# Reworking a Minibinder Against a CinA C-Terminal Domain

The target is the CinA C-terminal domain-containing protein from Dikarya.

Target sequence: MAESQFPPSSLRPLLQEVATLLKERKETVSVAETAAGGLISAVLLSVPGASTYYRGGLTVYTLPSRVAFAGWTPEAINTYTGPTTDIVAGLAEHTRSTLQSTYTVSESGTAGPGGGTTPNRVPGTVFVAVAAPDGKTYTRQVDTGLGEDREGNMVAFAGEALKLLRDVLKGVAKL

Starting binder, the first reference: GLNLTRAELEEQAEKYSPEVAAKLIAALNGPDGDTGVLWFRTYLDAYERAGEPFTDAAAEKMLQNLEDYLRGEN

Computed backbone of the complex, before any changes:
């Protein structure tokens, strides 16, 4: 029975599965997250023994932070129109290369309540990616169904990132 | 780029066409000047690391993106 408010109860089964697989395989993970606000890293770190698999993470919410820490180029900053599949794939690949982790999971979404008029800026929309040692980068786009619930969306974004990571670890993720 | 002071950025702005320089100076010294400083530093750093010239056209794109950001369109 978990009575602590953290990690969020909805994430605990995924987290335990991911942590167990990483520990058993002696593999590592890093994180590049935006709207999840550091939650992906925080929940991965909440498991005792996380130092064996956790290599580091970036919370790169703003364009200046992506230039400073995530290797963003003039092309990236000049063409940015909100979260996309290509953005999360690039964040995952960059961070995996920089930290030399076995996997990197990345996230970029729109938590709301504000957003934009294009589909990728509708509150509840999230893109996630996992850069993997097989040379592939797996991606997903998901609508959480939570509308403008900013806090709920942030937790759900972390959940979608962990789901993709779990599925890649288990060999059942699709490109 | 990331270490340049406001005054040094004003000096950098003088390298561009008179129209672009005036816009850069206004961005650095307007009511949102601290944000203007951050953005000019950020763009200069990104272009320097990429080995690309920061031209008048690049400065115009930066100024447009900064304007969009200040309107809350991010």
């Amino acid at each position: 029975m978990a009575e602590s408010q953290f990690p969020p109860s909805s994430l605990r089964p995924l987290l335990q599965e991911v942590a167990t697989l990483l520990k058993e395989r002696k593999e590592t993970v890093s994180v590049a997250e935006t709207a999840a606000g550091g939650l992906i890293s925080a929940v991965l770190l909440s498991v005792p023994g996380a130092s064996t698999y956790y290599r580091g993470g970036l919370t790169v919410y703003t364009l200046p932070s992506r230039v400073a820490f995530a290797g963003w180029t003039p092309e990236a900053i000049n063409t940015y129109t909100g979260p996309t599949t290509d953005i999360v794939a690039g964040l995952a690949e960059h961070t995996r290369s920089t930290l030399q982790s076995t996997y990197t999971v990345s996230e970029s979404g729109t938590a709301g309540p504000g957003g934009g008029t294009t589909p990728n800026r509708v509150p509840g929309t999230v893109f996630v990616a996992v850069a993997a040692p097989d040379g592939k980068t797996y991606t997903r786009q998901v609508d959480t169904g939570l509308g403008e619930d900013r806090e709920g969306n942030m937790v759900a974004f972390a959940g979608e990132a962990l789901k993709l990571l779990r599925d890649v670890l288990k060999g059942v993720a699709k490109l | 780029g990331l270490n340049l002071t406001r005054a040094e950025l004003e000096e950098q702005a003088e390298k561009y066409s008179p129209e672009v320089a005036a816009k850069l100076i206004a961005a650095l010294n307007g009511p949102d000047g601290d944000t203007g400083v951050l953005w000019f530093r950020t763009y200069l750093d990104a272009y320097e690391r990429a080995g690309e010239p920061f031209t008048d056209a690049a400065a115009e794109k930066m100024l447009q993106n900064l304007e969009d950001y200040l309107r809350g369109e991010n």

The structures and the outcomes below are all computed; each outcome is a predicted change in binding, not a laboratory result.

## 1. Positions 46 and 65

The first candidate carried two swaps: A to E at position 46, on helix 3, and N to Q at position 65, on helix 4. Predicted binding was reduced, so the starting design stayed the reference. There, A46 rested against the target's V67, and N65 only just reached I77 and N78. The candidate could not be placed reliably on the target, so its new contacts cannot be read. A charged E facing oily V67 is a likely problem, though the swap at 65 was not tested apart from it.

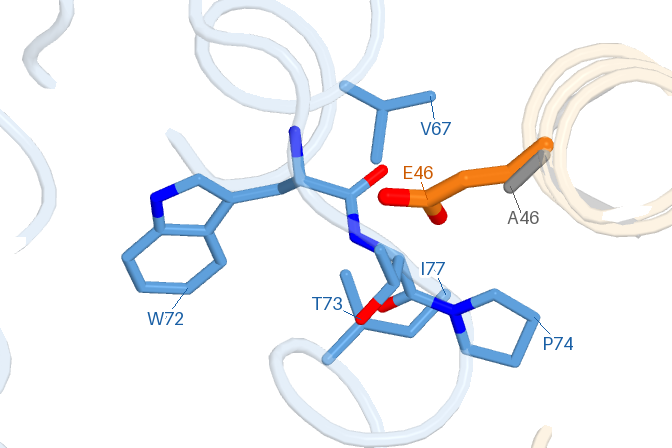
Close-up of A to E at position 46, laid onto the earlier design's pose, with the old side chain in gray, the new one in orange and target residues V67, W72, T73, P74 and I77 in blue. The close-ups each come from a single predicted structure, whose polar contacts are dashed; the text counts only contacts that most of the models share.

## 2. Positions 65 and 72

This candidate paired N to H at position 65, on helix 4, with G to D at position 72, in the loop near the binder's end. It ranked higher in predicted binding and became the reference. H65 touched the target's L63, I77 and Y80, a broader footing than N65 had, while D72 made only marginal contact with G114. Nearby, E52 now met the target's P74 and Y69 met T62, but K61 lost its contact with N78. The larger aromatic ring of H probably helped at this mostly oily spot.

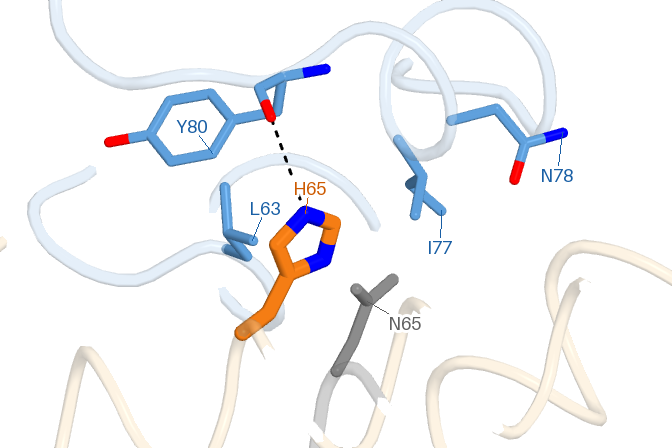
Close-up of N to H at position 65, with target residues L63, I77, N78 and Y80.

## 3. Positions 46 and 74

Here A became L at position 46, on helix 3, and N became P at position 74, the binder's last residue. Predicted binding improved, and both swaps were carried forward. Where A46 had touched only V67, L46 reached the target's V67, T73, P74 and I77. The binder's P74 lay against P83 and T110, and its backbone hydrogen-bonded to R121 instead of Y61. One contact was lost: the side chain of R49 no longer hydrogen-bonded to the backbone of V67. A larger oily side chain at 46 plausibly suits this patch, but the two swaps' shares cannot be separated.

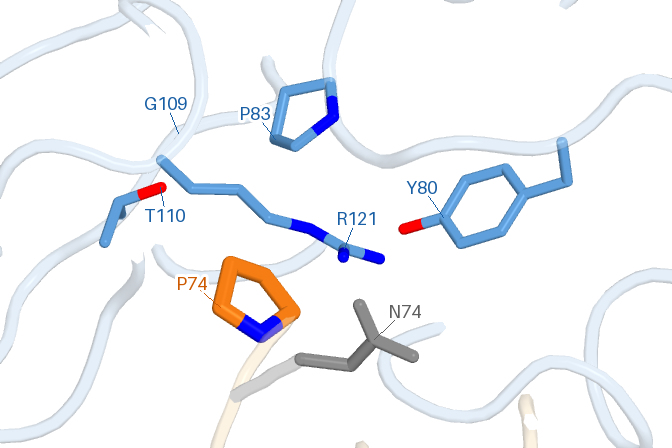
Close-up of N to P at position 74, with target residues Y80, P83, G109, T110 and R121.

## 4. Positions 46 and 50

Two helix 3 swaps were combined: L to M at position 46 and A to E at position 50. The candidate ranked lower in predicted binding, and the reference was kept. M46 touched the same four target residues as L46, and E50 added T73 to the contact A50 already made with the target's P74. The one recorded loss was a hydrogen bond from the side chain of H65 to the backbone of Y80. These contacts do not clearly explain the drop.

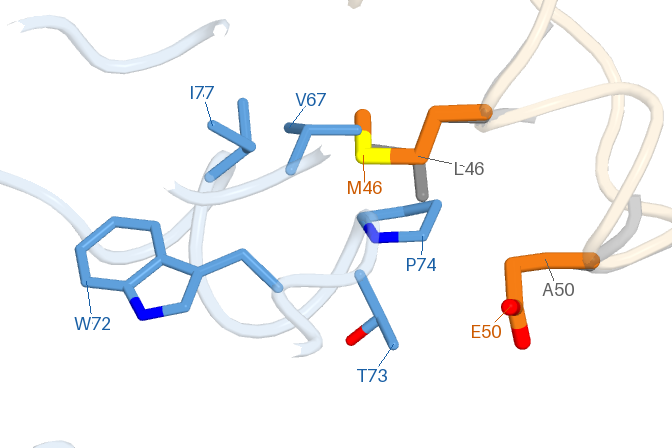
Close-up of L to M at position 46 and A to E at position 50, with target residues V67, W72, T73, P74 and I77.

## 5. Positions 61 and 74

The swaps were K to L at position 61, on helix 4, and P to Y at position 74, in the end loop. Predicted binding was sharply reduced, and the reference did not change. L61 still touched the target's N78, as K61 had. Y74, however, held no lasting contact, giving up P83, T110 and the backbone hydrogen bond to R121. Losing that anchor may account for much of the fall, although the loss of positive charge at 61 could also have contributed.

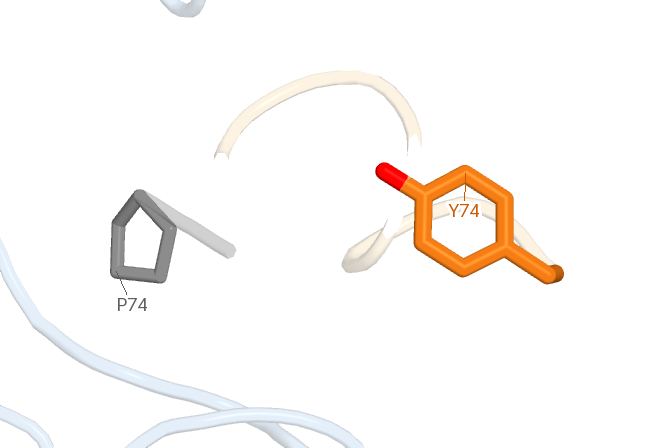
Close-up of P to Y at position 74, with the old binder laid onto the new pose and no target residue close enough to be drawn.

## 6. Positions 39 and 46

On helix 3, W was changed to M at position 39 and L to A at position 46. Predicted binding was reduced, leaving the reference in place. W39 had rested on the target's T62 and P64; M39 held neither. A46 made only marginal contact with V67, P74 and I77, where L46 had been firmly seated. Both swaps removed oily or aromatic bulk from the interface, which probably weakened it.

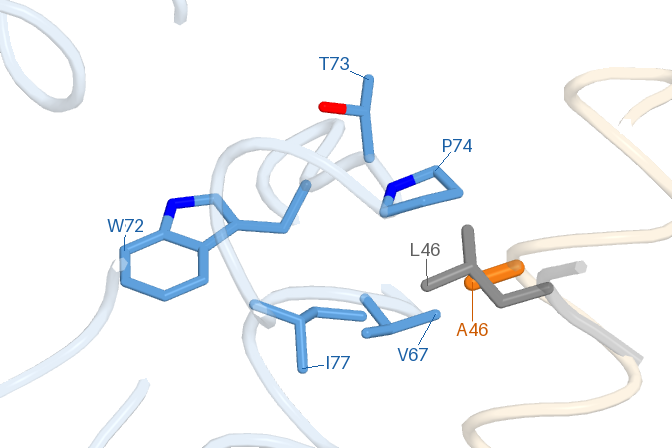
Close-up of L to A at position 46, with target residues V67, W72, T73, P74 and I77.

## 7. Positions 47 and 58

This candidate had Y to H at position 47, on helix 3, and A to V at position 58, on helix 4. It ranked higher in predicted binding and became the reference. H47 kept Y47's contact with the target's P74 and added a hydrogen bond to N78. V58 also touched N78, which A58 had not, while H65 lost its contact with I77. The polar group on H may suit polar N78, but the gain belongs to the pair.

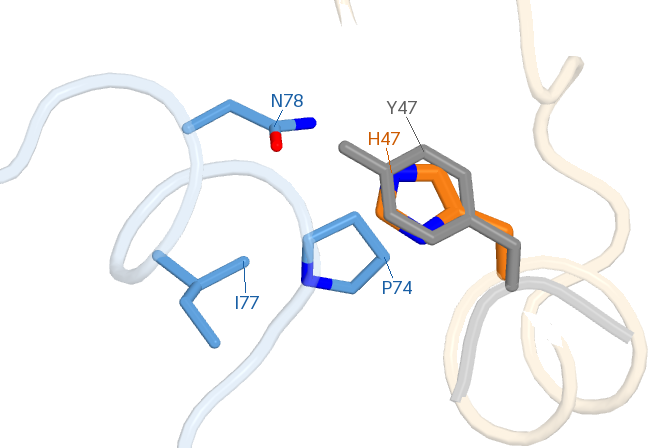
Close-up of Y to H at position 47, with target residues P74, I77 and N78.

## 8. Positions 38 and 73

L was replaced by W at position 38, on helix 3, and E by R at position 73, in the end loop. Predicted binding fell a long way, and the reference stood. W38 kept L38's contact with P64 and added T62. R73 left G115 and instead touched and hydrogen-bonded to Y61. Around it, D72 lost its salt bridge with R150 and gained G115, while the binder's P74 lost P83 and T110. Bringing positive charge into a region that holds the target's R121 and R150 is a plausible cause.

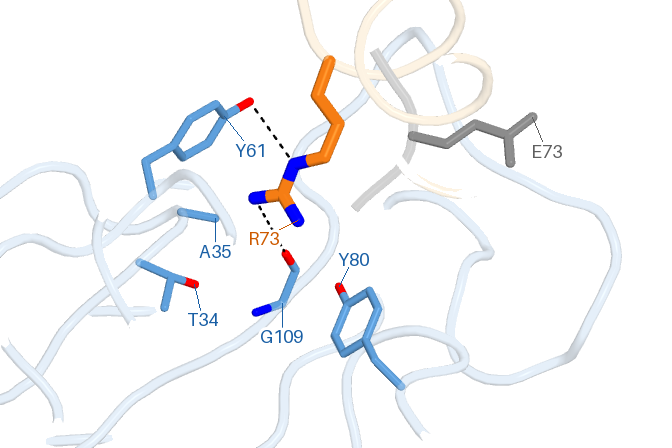
Close-up of E to R at position 73, with the old binder laid onto the new pose and target residues T34, A35, Y61, Y80 and G109.

## 9. Positions 47 and 74

The swaps were H to I at position 47, on helix 3, and P to W at position 74, in the end loop. The candidate ranked far lower in predicted binding, so the reference was retained. H47 had touched the target's P74 and hydrogen-bonded to N78; the binder's P74 had held P83, T110 and, through its backbone, R121. No trustworthy placement came out for the candidate, so what replaced those contacts is unknown. I cannot hydrogen-bond through its side chain, which may have cost the link to N78.

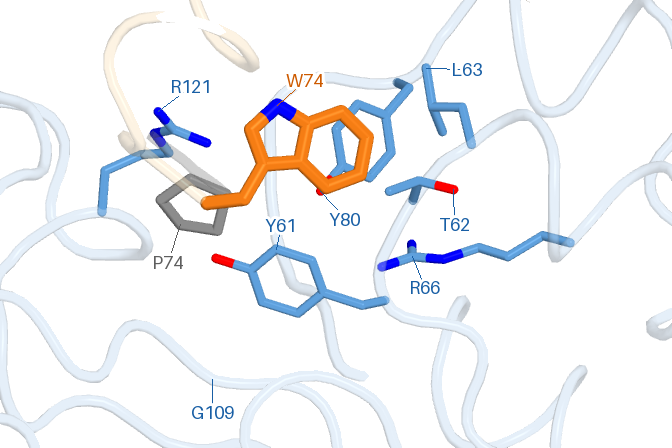
Close-up of P to W at position 74, with target residues Y61, T62, L63, R66, Y80, G109 and R121.

## 10. Positions 72 and 73

Two neighbors in the end loop were changed: D to E at position 72 and E to A at position 73. Predicted binding was reduced, and the reference held. E72 exchanged D72's salt bridge with R150 for one with R121, and also touched G115. A73 moved from G115 to Y61. D68 gained contact with R121 and Y69 with Y61, but the binder's P74 lost P83, T110 and its backbone hydrogen bond to R121. The longer acid at 72 kept its charge yet may have disturbed the loop.

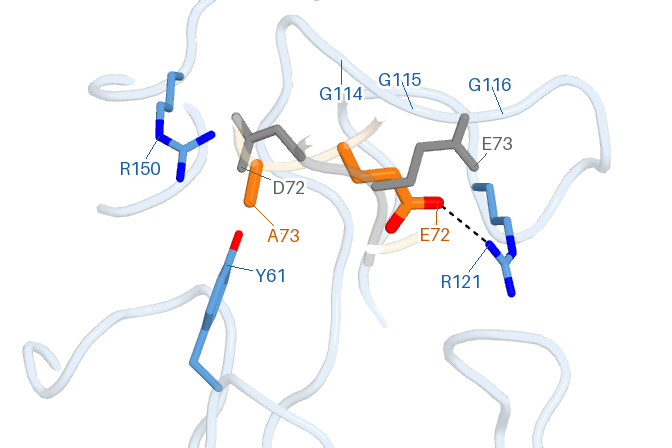
Close-up of D to E at position 72 and E to A at position 73, with target residues Y61, G114, G115, G116, R121 and R150.

## 11. Positions 58 and 72

V became H at position 58, on helix 4, and D became Q at position 72, in the end loop. Predicted binding was much reduced, and the reference was unchanged. In the reference, V58 touched N78 and D72 formed a salt bridge with R150. The candidate had no dependable pose to compare. Q is uncharged and cannot form that salt bridge, a likely cost, though the swap at 58 may have added to it.

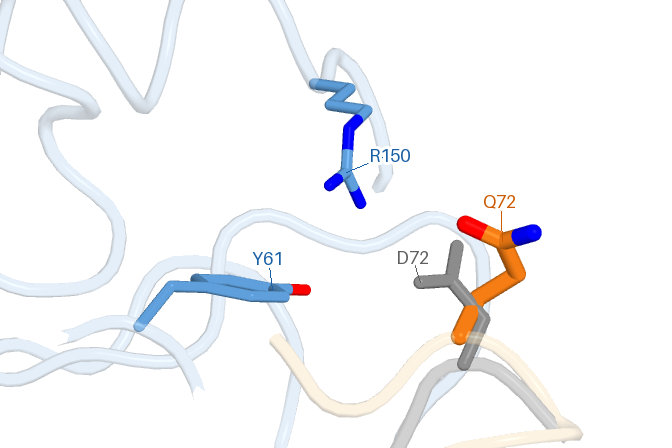
Close-up of D to Q at position 72, with target residues Y61 and R150.

## 12. Positions 47 and 52

This candidate joined H to F at position 47, on helix 3, with E to M at position 52, in a loop. Predicted binding was essentially unchanged, and the swaps were not carried forward. F47 stayed on the target's P74 and gained I77, but gave up the hydrogen bond to N78. M52 kept E52's contact with P74. H65 regained I77 and Y69 gained Y61, while V58 lost N78 and H65 lost its hydrogen bond to the backbone of Y80. The oily gains and polar losses may have roughly canceled.

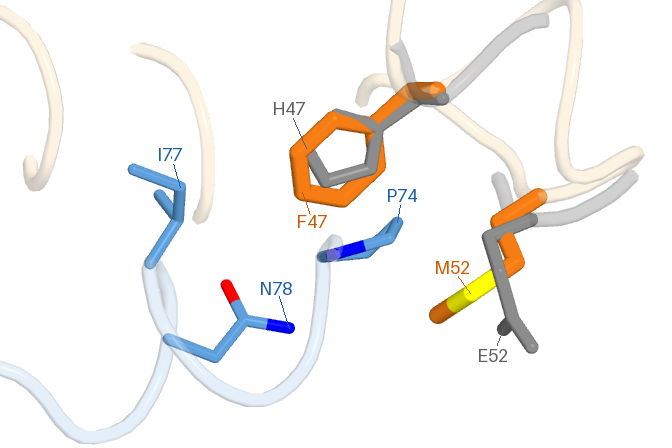
Close-up of H to F at position 47 and E to M at position 52, with target residues P74, I77 and N78.

## 13. Positions 39 and 42

Both swaps lay on helix 3: W to D at position 39 and T to F at position 42. The candidate ranked far lower in predicted binding, and the reference remained. W39 had covered the target's T62 and P64, and T42 had touched P64 and V67. The candidate's position on the target could not be predicted with confidence. A small charged D is a poor substitute for an aromatic ring beside P64, a probable factor, but the bulkier F42 was never tested alone.

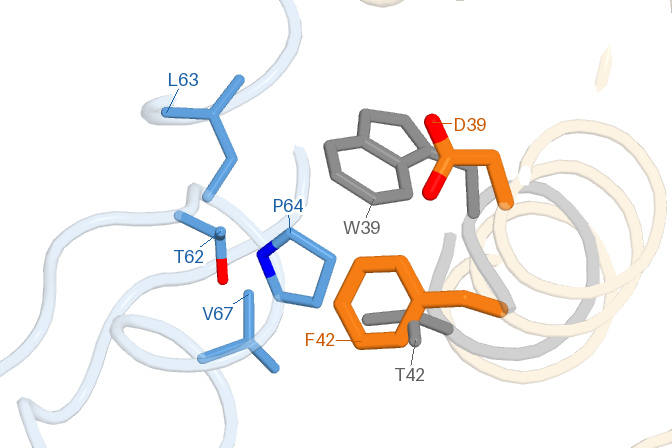
Close-up of T to F at position 42 and W to D at position 39, with target residues T62, L63, P64 and V67.

## 14. Positions 39 and 47

On helix 3, W was changed to Y at position 39 and H to F at position 47. Predicted binding improved, and the candidate became the reference. Y39 kept P64 but let go of T62. F47 touched the target's P74, I77 and N78, without H47's hydrogen bond. H65 gained I77 and Y69 gained Y61; V58's contact with N78 weakened, and H65 lost its bond to the backbone of Y80. The oily ring of F plausibly suits P74 and I77, yet the same swap beside M52 had brought no gain, so the credit stays with the pair.

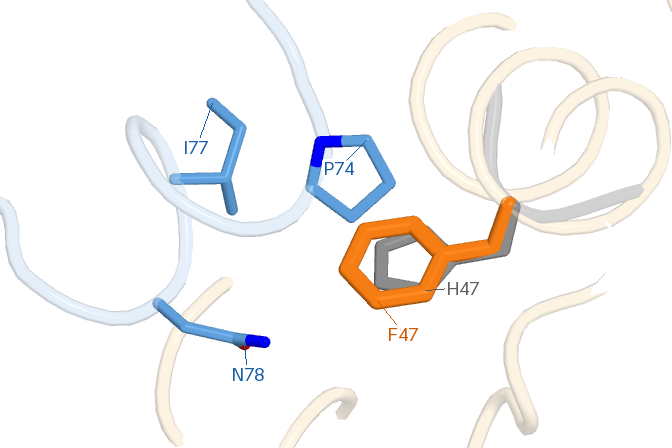
Close-up of H to F at position 47, with target residues P74, I77 and N78.

## 15. Positions 47 and 73

The swaps were F to H at position 47, on helix 3, and E to R at position 73, in the end loop. Predicted binding was greatly reduced, and the reference was kept. F47 had rested on the target's P74, I77 and N78, and E73 on G115. With no reliable pose for the candidate, the new contacts are unknown. The reversed charge at 73, close to the target's arginines, is a likely contributor.

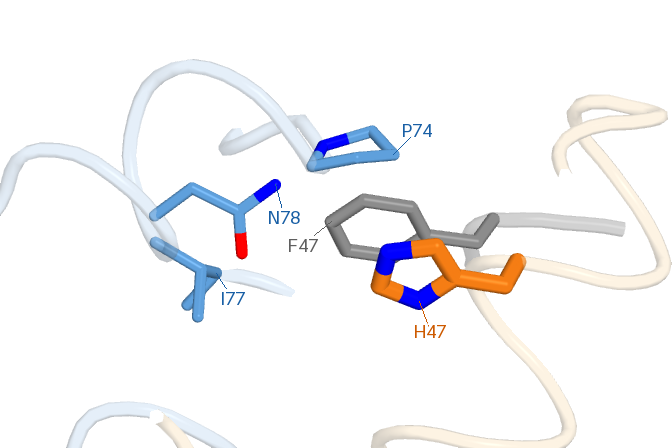
Close-up of F to H at position 47, with target residues P74, I77 and N78.

## 16. Positions 47 and 64

F became H at position 47, on helix 3, and Q became E at position 64, on helix 4. The candidate ranked lower in predicted binding, and the reference stayed. H47 kept the target's P74 and hydrogen-bonded to N78, but lost I77. Position 64 had no lasting target contact before or after. V58 and H65 recovered their links to N78 and the backbone of Y80, whereas K61 lost its hydrogen bond to the backbone of N78, H65 lost I77 and Y69 lost Y61. Less oily contact around I77 may explain the drop, with a possible share from the added charge at 64.

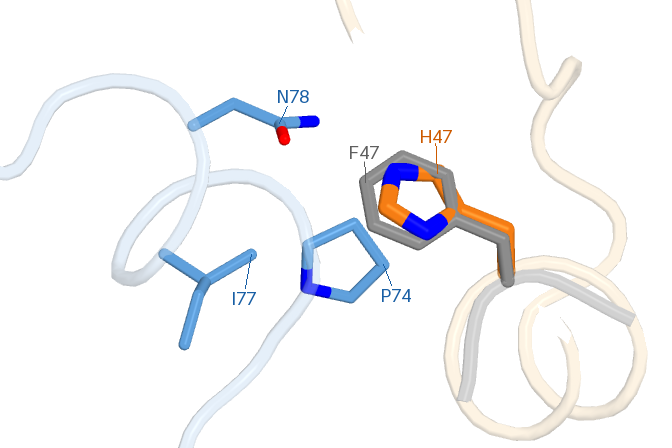
Close-up of F to H at position 47 beside the swap at position 64, with target residues P74, I77 and N78.

## 17. Positions 47 and 58

This candidate combined F to H at position 47, on helix 3, with V to A at position 58, on helix 4. Predicted binding was far lower, and the reference was not replaced. H47 traded I77 for a hydrogen bond to N78 while staying on the target's P74. V58 and A58 alike made only marginal contact with N78. K61 lost both its contact with N78 and its hydrogen bond to that residue's backbone; H65 lost I77 but bonded to the backbone of Y80. These changes do not fully explain so large a fall.

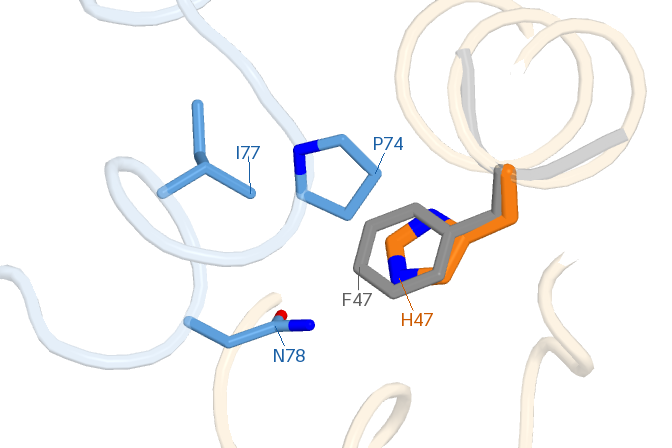
Close-up of F to H at position 47 beside the swap at position 58, with target residues P74, I77 and N78.

## The best design

The best design overall was the candidate with Y39 and F47, which also carried L46, V58, H65, D72 and P74 from earlier rounds. It ranked far higher than the starting design in predicted binding, with a confidently predicted interface.

Best binder: GLNLTRAELEEQAEKYSPEVAAKLIAALNGPDGDTGVLYFRTYLDLFERAGEPFTDAVAEKMLQHLEDYLRDEP

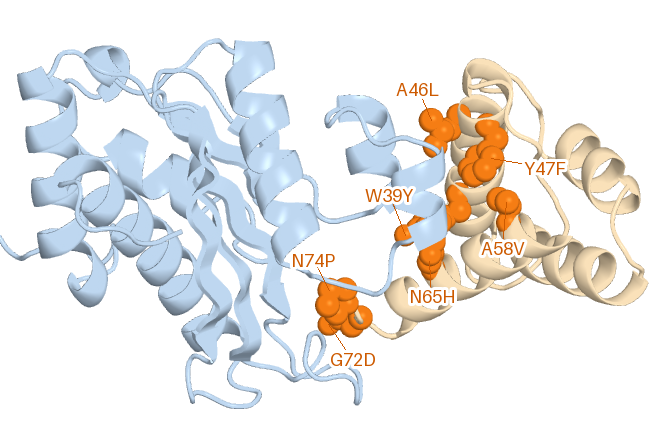
The whole final complex, with the target in pale blue, the binder in pale orange and the side chains that differ from the start as orange spheres.

## What this target wants from a binder

The predictions favor an oily helix 3 laid across the target's P64, V67, P74 and I77. Position 46 carries much of this: L was favored, while A, M and E all appeared in weaker candidates, each beside another swap. Position 39 favors an aromatic residue, since M and D accompanied losses; W and Y both worked. At position 47, F and H each served in a reference. F looks preferable in the final setting, but that evidence is always paired.

On helix 4, H at position 65 suits the pocket of L63, I77 and Y80. K61 reaches N78, and D68 pairs with R121 in the final design.

The end loop favors acids at 72 and 73, near R150 and G115, and P at 74, against P83 and T110. Candidates with R at 73 fell far, as did those with Y or W at 74. Changing D72 to E or Q also accompanied losses, even though E kept the charge.

What the predictions advise against is charge facing the oily patch, lost bulk at 39 or 46, and positive charge near the target's arginines. Because every candidate carried two swaps, these lessons are leanings, best checked one swap at a time.